User: The target is phosphocarrier protein HPr from Psittacicella.

Target sequence: MTVSKDLIITAPHGIHMRPATAFAKAAKEFESKVTITAAGETVSAKSPVKIISLNLAKDTAITLTCDGADEEKALETLSALINTLE

Starting antibody Fv, numbered sequentially along each chain: VH: DVQLVESGGGLVQPGGSRKLSCSASGFTFSDYYMHWVRQAPEKGLEWVAYISRAGRLKYYADTVKGRFTISRDDPKNTLFLQMTSLRSEDTAMYYCVRDKDTRYEYGIDFWGQGTTLTVSS VL: DIVMTQATSSVPVTPGESVSISCRSSKSLQFLPGITALYWFLQRPGQSPQLLIYRASNRFSGVPDRFSGSGSGTAFTLTISRLEAEDVGVYYCMQDLDVPFTFGAGTKLELK

Structure prediction before any mutation:
């Protein structure tokens, strides 16, 4: 089973090195596979390098997907975190 | 001119508490991530913590997690480090460091003069 | 944690010579093609550290062109050509790829 949520990037400067590292670190706390999809490209959200490769600017639409035993907790926690990234 | 001026150090007994301050001037403080980095006497540099621009994200080195709290007061252009349960290994010069965090360029660029904390019986 | 290793702790130097300082990381610091999460700082005696090189090879504003950084992946070098007396001090490499951010132990340049 998988769970997903559509989100908008609110970080004023987009998701670059510091926010990407913060998100990836949080995602690694969960057993679930965590991915971000933007503009048809999907990457692991447990890799700061992969997140940065998506070039996520402010107001970019993404889909956050979690798949695993803790998928619902992961989705809830990580979607809330995305909204606090700077 | 960019300035970062730390204060609040001094002598503290083990188990004690202390709050360090860093006063910033010469730049728009709210545009920057801020860090604390420390240097024990005659030793190398150890990153301690950082705080994001709006203060919503805070990260700590494992050596201080649970004991130290980083915070900022942007109207006063001031960065803080609240320290509790201090140990002798926390003895160091503490530097306030700013971080531009721009895409594909430099982040950490300026360091304050430091304030010395000594944790000793 | 990413371990940063500066194998040489001290190098005696003479003004006018060229000197190279090495740094290794336990993990690749390549962030994107052409973007490497490596810094070089200089701490002169009695002073706080100052930025010299960011992203492995870029000189910070005001840093003389006798300072150059090179390397990629896990191996990095800071080279000082035509060393001047004011270049003495301790040189640190640092990575900012992942928290905790980590420094090398430092390489001290001191006049013979």
């Amino acid at each position: 089973m998988t769970v997903s949520k559509d989100l908008i990037i609110t970080a004023p400067h987009g998701i670059h090195m510091r926010p990407a590292t913060a998100f990836a670190k949080a995602a690694k706390e969960f057993e679930s596979k965590v991915t971000i999809t933007a503009a048809g490209e999907t990457v692991s959200a447990k890799s700061p390098v992969k997140i940065i490769s998506l070039n996520l600017a402010k107001d970019t639409a993404i889909t956050l997907t979690c798949d695993g035993a803790d998928e619902e907790k992961a989705l809830e926690t990580l979607s809330a975190l995305i909204n606090t990234l700077e | 001119d960019v300035q970062l001026v730390e204060s609040g150090g001094g002598l503290v007994q083990p188990g004690g508490s202390r709050k360090l301050s860093c006063s910033a001037s010469g730049f728009t403080f709210s545009d920057y991530y801020m860090h604390w980095v420390r240097q024990a006497p005659e030793k190398g540099l150890e990153w301690v913590a950082y705080i994001s621009r709006a203060g919503r994200l805070k990260y700590y080195a494992d050596t201080v997690k649970g004991r130290f709290t980083i915070s900022r007061d942007d109207p006063k252009n001031t960065l803080f480090l609240q320290m509790t349960s201090l140990r002798s290994e926390d003895t160091a010069m503490y530097y306030c460091v700013r971080d531009k965090d721009t895409r594909y360029e430099y982040g950490i660029d300026f360091w304050g003069q430091g304030t010395t904390l000594t944790v000793s019986s | 944690d990413i371990v940063m290793t500066q194998a040489t702790s001290s190098v005696p130097v003479t003004p006018g010579e060229s000197v190279s300082i090495s740094c290794r990381s336990s993990k690749s610091l390549q962030f994107l093609p052409g973007i490497t999460a490596l810094y070089w700082f200089l701490q002169r005696p009695g002073q706080s550290p100052q930025l010299l090189i960011y992203r492995a090879s870029n000189r910070f504003s005001g840093v003389p062109d006798r300072f150059s950084g090179s390397g990629s992946g896990t191996a990095f070098t800071l080279t000082i050509s035509r060393l001047e007396a004011e270049d003495v001090g301790v040189y640190y490499c640092m990575q900012d790829l992942d928290v905790p951010f980590t420094f090398g132990a430092g390489t001290k340049l001191e006049l013979k």

Advisor: All structures here are computed, and every statement about binding is a prediction from a modeled interface, not a measurement.

User: The first step pairs heavy A54H in CDR-H2 with light F101K in CDR-L3. A54's backbone hydrogen-bonds to target E86, and F101 packs against target R18. What happens?

Advisor: Predicted affinity falls sharply, and the variant cannot be placed reliably on the target. Lysine may repel R18, or histidine may crowd its loop. Both mutations are dropped.

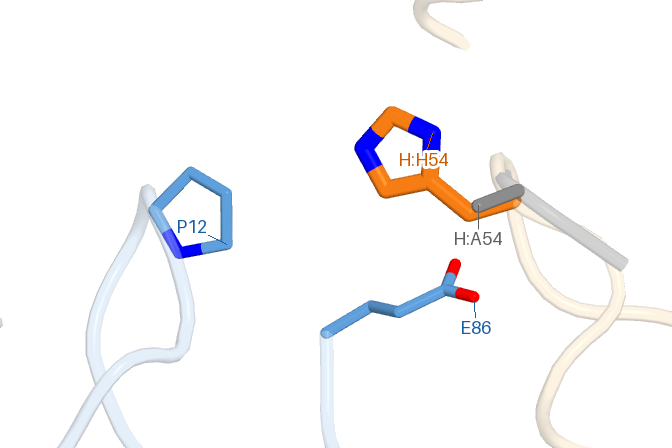
Heavy A54H, overlaid on the earlier pose near target P12 and E86, with the old side chain gray, the new one orange and target residues blue. In every panel, a dashed line is a polar contact in that particular model; the text goes by what most predictions agree on, which may be fewer bonds.

User: What about heavy Y50W and D99N? Y50 grazes target R18 and A22, while D99, in CDR-H3, forms a salt bridge with R18.

Advisor: The pair is computed to be strongly unfavorable, with no dependable binding pose. Asparagine removes a charge that complements R18, though tryptophan's bulk could also be responsible.

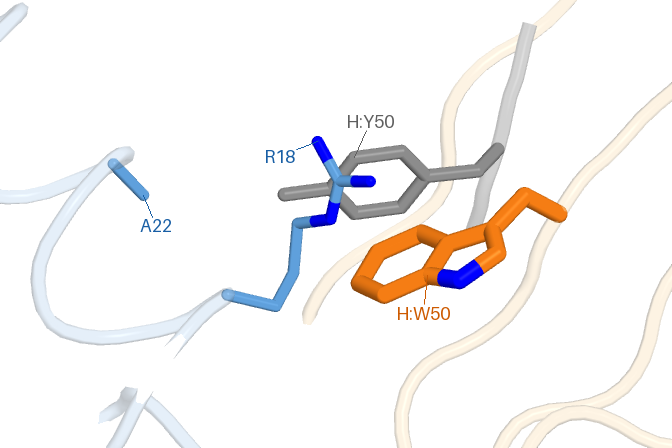
Heavy Y50W beside target R18 and A22.

User: Heavy L57, in CDR-H2, rests against target L85. How does L57Y fare?

Advisor: Predicted affinity is essentially unchanged, so leucine stays. Tyrosine also reaches target A22 and E86, but heavy R103 stops packing on target H16, perhaps offsetting the gain.

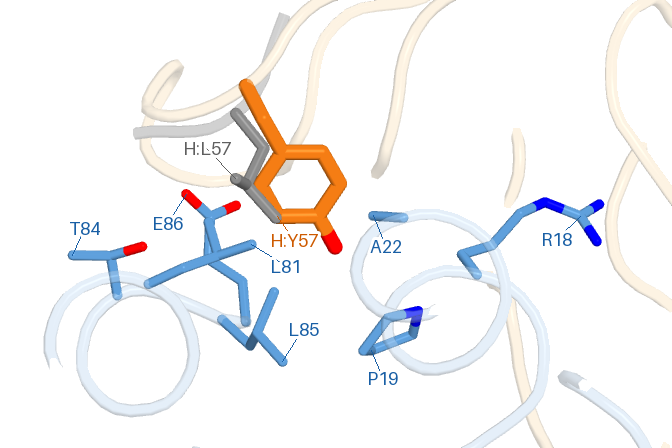
Heavy L57Y near target A22, L85 and E86.

User: And heavy L57N, replacing that same leucine against target L85?

Advisor: Predicted affinity rises, and this becomes the working design. The asparagine amide hydrogen-bonds to target T84, which apparently outweighs leucine's limited packing.

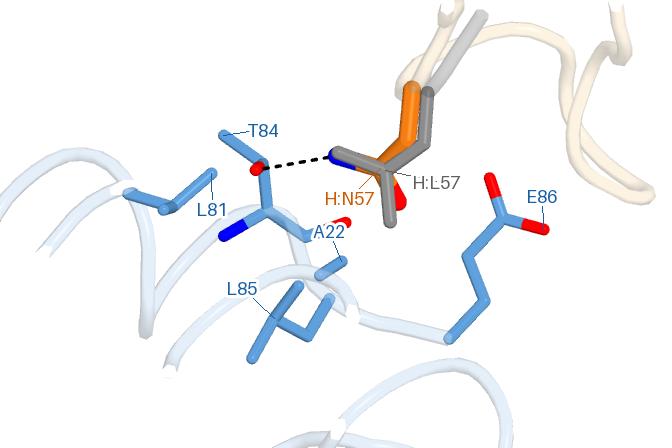
Heavy L57N near target T84 and L85.

User: Next come heavy N57L, heavy D101Q and light V99P. N57 bonds to target T84, D101 packs and hydrogen-bonds with target H16 and R18, and V99 lies against target T21 and K25.

Advisor: The set is computed to be unfavorable and is discarded. L57 returns to L85, Q101 packs without hydrogen bonds, and P99 holds K25 through its backbone. Undoing the previous gain probably contributes.

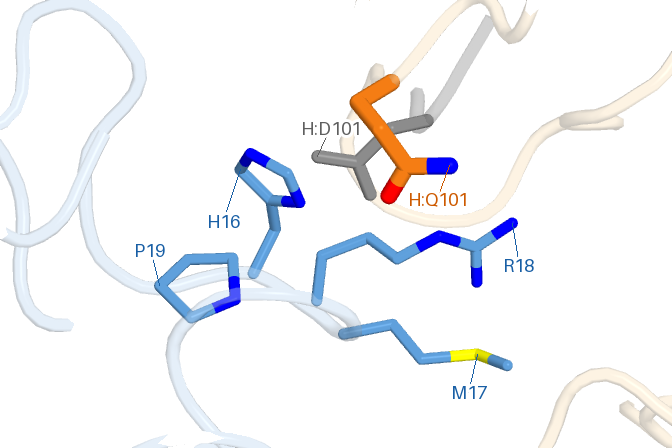
Heavy D101Q beside target H16 and R18.

User: What if those CDR-H3 and CDR-L3 positions, facing the same target residues, take heavy D101S and light V99T?

Advisor: Predicted affinity rises, and both join the working design. S101 only brushes H16 and R18, while T99 hydrogen-bonds to K25 through backbone and side chain. Light F31 gains target P48, and light D96 adds a backbone bond to R18. Threonine's hydroxyl plausibly suits the lysine, and serine may let neighbors settle, but neither is tested alone.

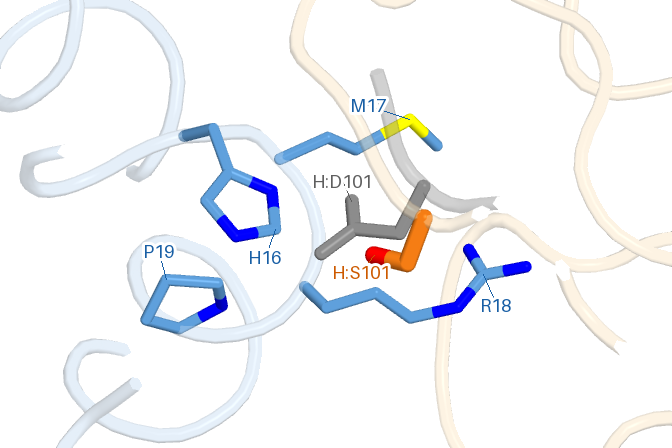
Heavy D101S beside target H16 and R18.

User: Heavy I108 in CDR-H3 just reaches target R18, and light D98 in CDR-L3 skims target T21 and K25. What do I108T and D98E do?

Advisor: They lower predicted affinity and are left out. Neither new residue keeps a stable target contact. Such faint interactions hardly explain the decline; loop shape may matter.

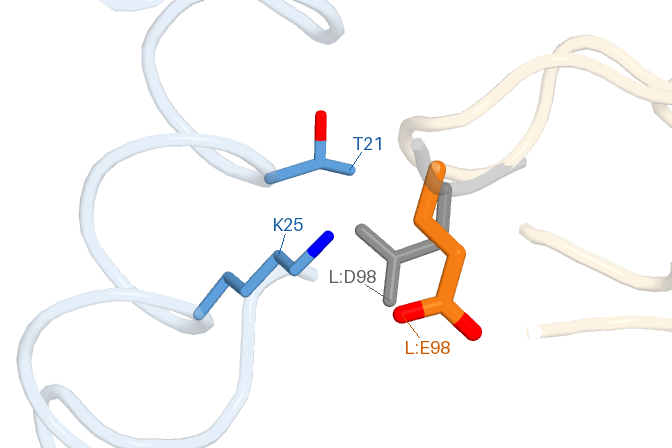
Light D98E near target T21 and K25.

User: Now heavy Y33D, light D96N and light L97F. Y33, in CDR-H1, packs against target R18. In CDR-L3, D96 forms a salt bridge with R18, and L97 lightly touches target M17 and T21.

Advisor: The combination is computed to be unfavorable, so the working design stands. F97 reaches target P48 and V49, but D33 loses contact and N96 hydrogen-bonds to R18 without a countercharge. Removing both a ring and a charge from around that arginine probably costs more than phenylalanine adds.

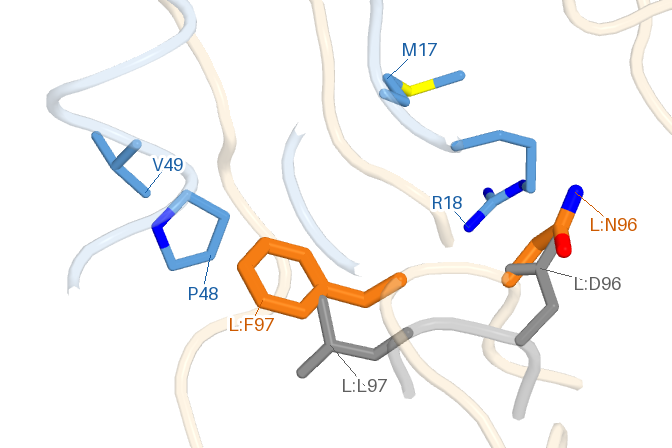
Light D96N and L97F near target M17, R18, P48 and V49.

User: How about heavy T102S, light L32G and light D96E? T102 in CDR-H3 grazes target H16, L32 in CDR-L1 packs against target I52, and D96 pairs with R18.

Advisor: Predicted affinity falls, and none is kept. E96 preserves the salt bridge but loses the backbone bond to R18, G32 scarcely reaches target V49, and S102 still grazes H16. Lost hydrophobic packing or glutamate's extra length could be the cause.

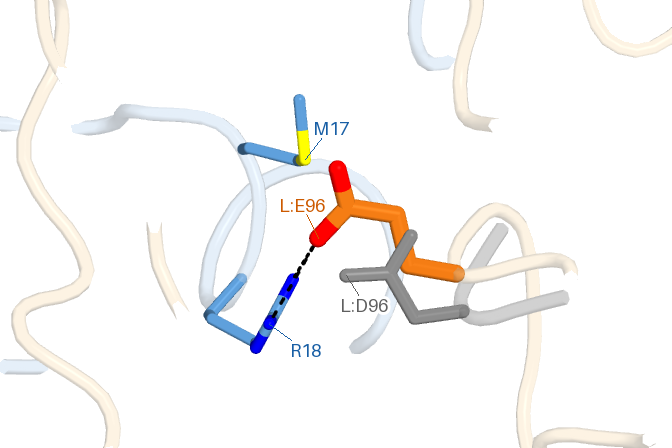
Light D96E beside target M17 and R18.

User: Next are heavy R56L and N57I in CDR-H2. R56 packs and hydrogen-bonds with target T84 and E86, and forms a salt bridge with E86. N57 bonds to T84.

Advisor: This step is computed to be unfavorable and is dropped. L56 merely packs on T84, and I57 makes only glancing contacts. These nonpolar side chains give up the polar hold on the target's C-terminal end, the likely cost.

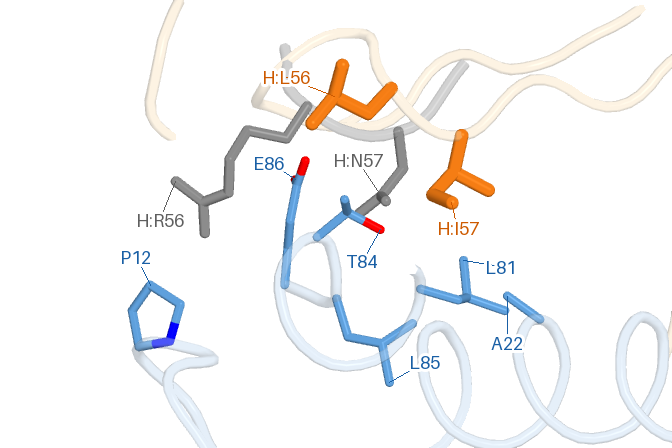
Heavy R56L and N57I near target T84, L85 and E86.

User: What does heavy A54S do alone, where alanine's backbone bonds to target E86?

Advisor: Predicted affinity falls, so alanine stays. Serine adds a side-chain hydrogen bond to E86, but heavy R56 loses its packing and backbone bond there, and light F31 leaves target P48. The new bond may come at its neighbor's expense.

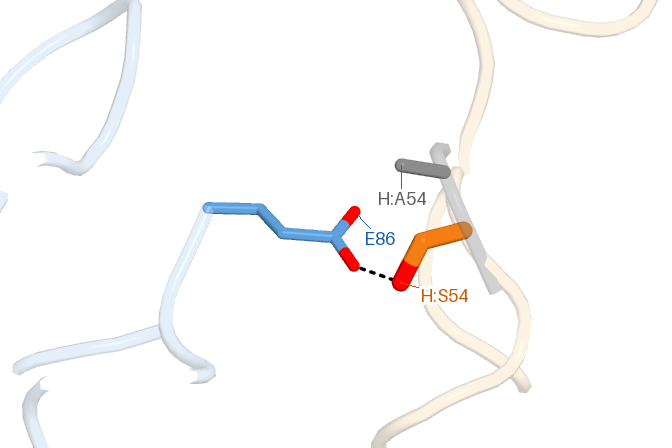
Heavy A54S beside target E86.

User: Consider heavy F29L, R56K and N57Y. F29, in CDR-H1, has no lasting target contact. R56 holds target T84 and E86, and N57 bonds to T84.

Advisor: Predicted affinity drops steeply, and all are discarded. L29 stays off the target and Y57 packs broadly, but K56 retains only packing on T84. Lysine may be unable to reproduce arginine's several bonds despite sharing its charge.

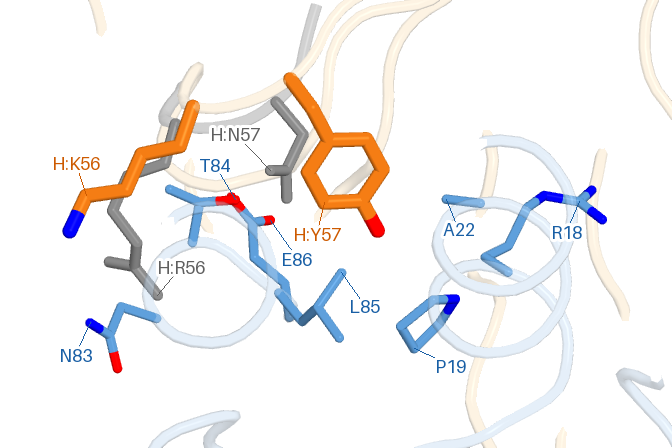
Heavy N57Y and R56K near target A22, T84, L85 and E86.

User: And heavy S52G, R53Y and N57M, all in CDR-H2? S52 hydrogen-bonds to target E86, R53 packs on target H13 with a backbone bond to E86, and N57 bonds to target T84.

Advisor: The trio is computed to be favorable and enters the working design. G52 nearly lets go of E86, while Y53 keeps arginine's contacts and also packs on E86. M57 lies against target P19, L85 and E86, bonding to E86 through its backbone, and heavy Y33 now reaches E86 too. Glycine may make room for this closer fit, though the credit cannot be divided.

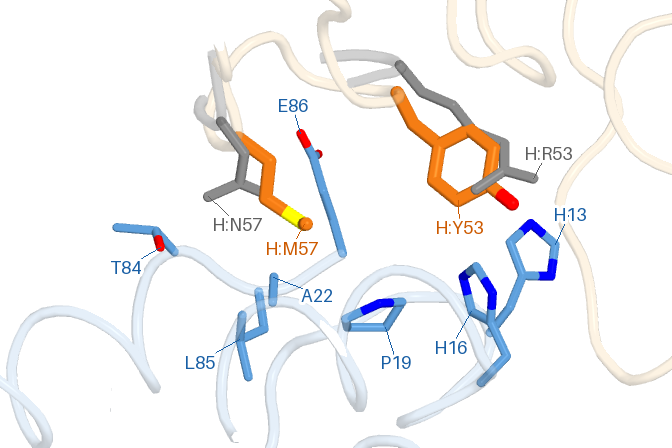
Heavy N57M and R53Y near target H13, P19, L85 and E86.

User: From there, what about heavy R56K, heavy M57Y and light F101A? R56 bonds to target T84, L85 and E86, M57 covers target P19, L85 and E86, and F101 packs against target R18.

Advisor: Predicted affinity falls a long way, and the working design is unchanged. K56 bonds to target N83's backbone instead of those of T84 and L85, Y57 misses P19, and A101 leaves R18. Weakening the hold on both R18 and the C-terminal end probably explains it.

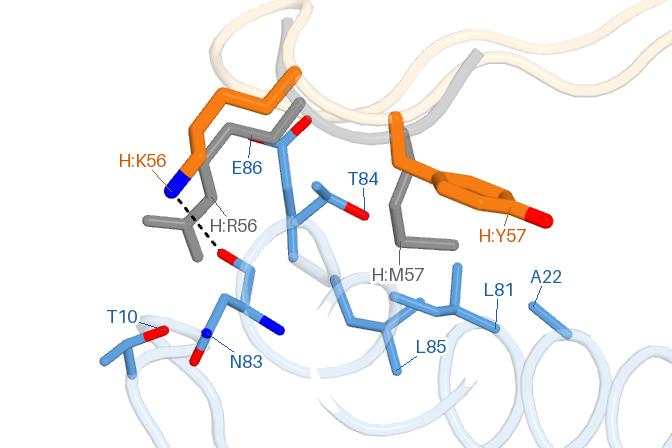
Heavy M57Y and R56K near target N83, T84, L85 and E86.

User: Suppose heavy G52S and Y53R restore the original residues, alongside M57Y. G52 skims target E86, Y53 packs on target H13 and E86, and M57 reaches target P19, L85 and E86.

Advisor: That is computed to be strongly unfavorable and is set aside. S52 regains its E86 bond, but R53 does not pack on H13, and Y57 lacks methionine's P19 contact and backbone bond. Heavy Y33 also loses a bond to E86. The loop seems to fit better with glycine, tyrosine and methionine together.

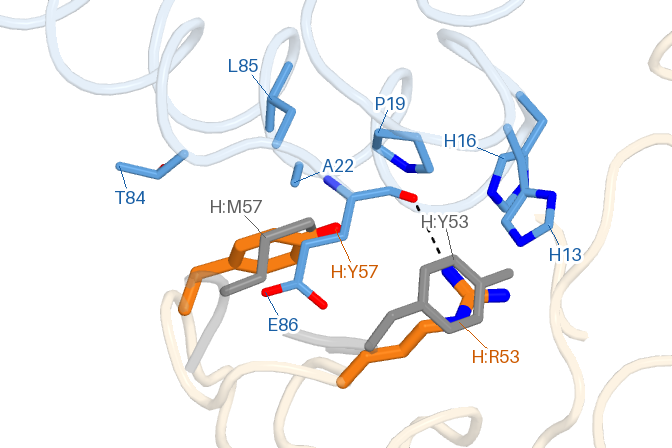
Heavy M57Y and Y53R near target H13, P19, L85 and E86.

User: How does heavy A54S fare in this reshaped loop, where A54's backbone still bonds to target E86?

Advisor: Predicted affinity holds about level, and alanine remains. Serine again adds a bond to E86, now without disturbing heavy R56, so its effect appears to depend on its neighbors.

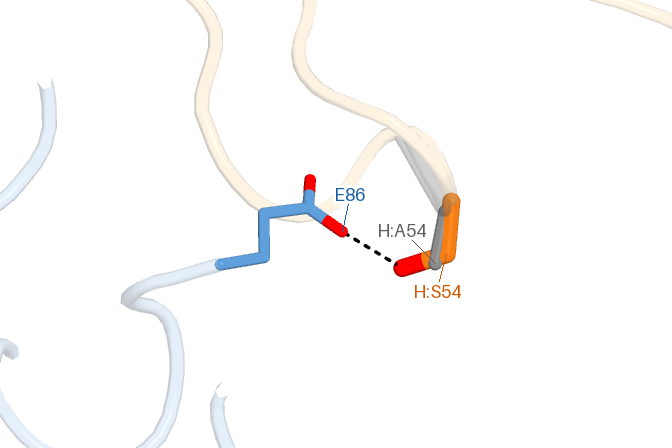
Heavy A54S beside target E86 in the reshaped loop.

User: And heavy A54K, at that same backbone contact with target E86?

Advisor: The mutation is computed to be neutral and is not adopted. Lysine keeps the backbone bond and packs on target P12 but forms no salt bridge. The backbone probably does this position's main work.

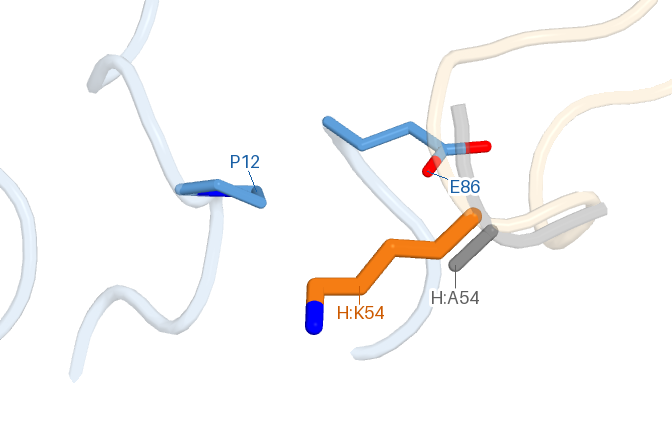
Heavy A54K near target P12 and E86.

User: Heavy Y50, in CDR-H2, brushes target R18 and A22. What happens with Y50E?

Advisor: Predicted affinity falls, so tyrosine stays. Glutamate only grazes R18, without a salt bridge, and new contacts elsewhere do not compensate. Tyrosine may support the surrounding loops, or the added charge may be poorly accommodated.

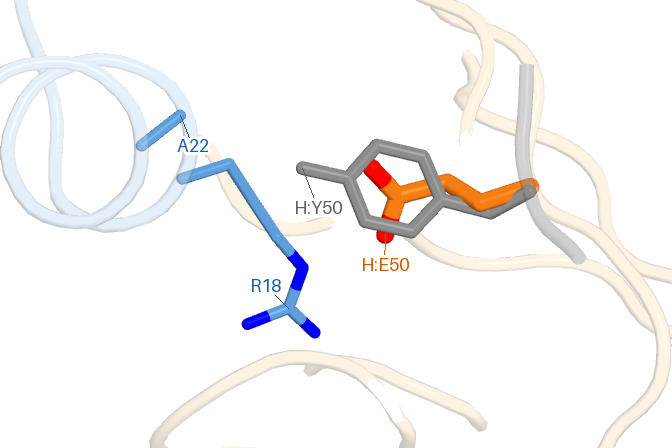
Heavy Y50E beside target R18 and A22.

User: Which design is best overall?

Advisor: The one carrying heavy S52G, R53Y, L57M and D101S with light V99T. Its predicted affinity is far above the starting design's, and its interface is modeled confidently.

Final sequence: VH: DVQLVESGGGLVQPGGSRKLSCSASGFTFSDYYMHWVRQAPEKGLEWVAYIGYAGRMKYYADTVKGRFTISRDDPKNTLFLQMTSLRSEDTAMYYCVRDKSTRYEYGIDFWGQGTTLTVSS VL: DIVMTQATSSVPVTPGESVSISCRSSKSLQFLPGITALYWFLQRPGQSPQLLIYRASNRFSGVPDRFSGSGSGTAFTLTISRLEAEDVGVYYCMQDLDTPFTFGAGTKLELK

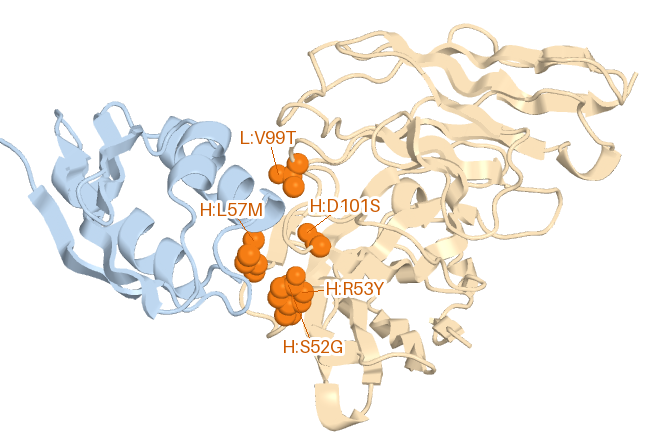
The final complex, with the target pale blue, the binder pale orange and side chains that differ from the start as orange spheres.

User: What does this target want from a binder?

Advisor: The predictions favor surrounding target R18 with two aspartates, heavy D99 and light D96, and two aromatic rings, heavy Y33 and light F101. At target T84 to E86, they favor CDR-H2 backbone hydrogen bonds, arginine at heavy 56, and the combination of heavy G52, Y53 and flexible M57. Heavy 54 tolerates alanine, serine or lysine in that loop.

Light F31 and L32 supply hydrophobic side chains for the patch around target M17, P48, V49 and I52. Light D98 and T99 offer polar partners to target K25, and a small heavy S101 sits by target H16.

The predictions argue against stripping charge or rings from around R18, replacing heavy R56, or putting glutamate at heavy 50. Most of this evidence comes from combined mutations, so it supports groups of residues more firmly than any single one.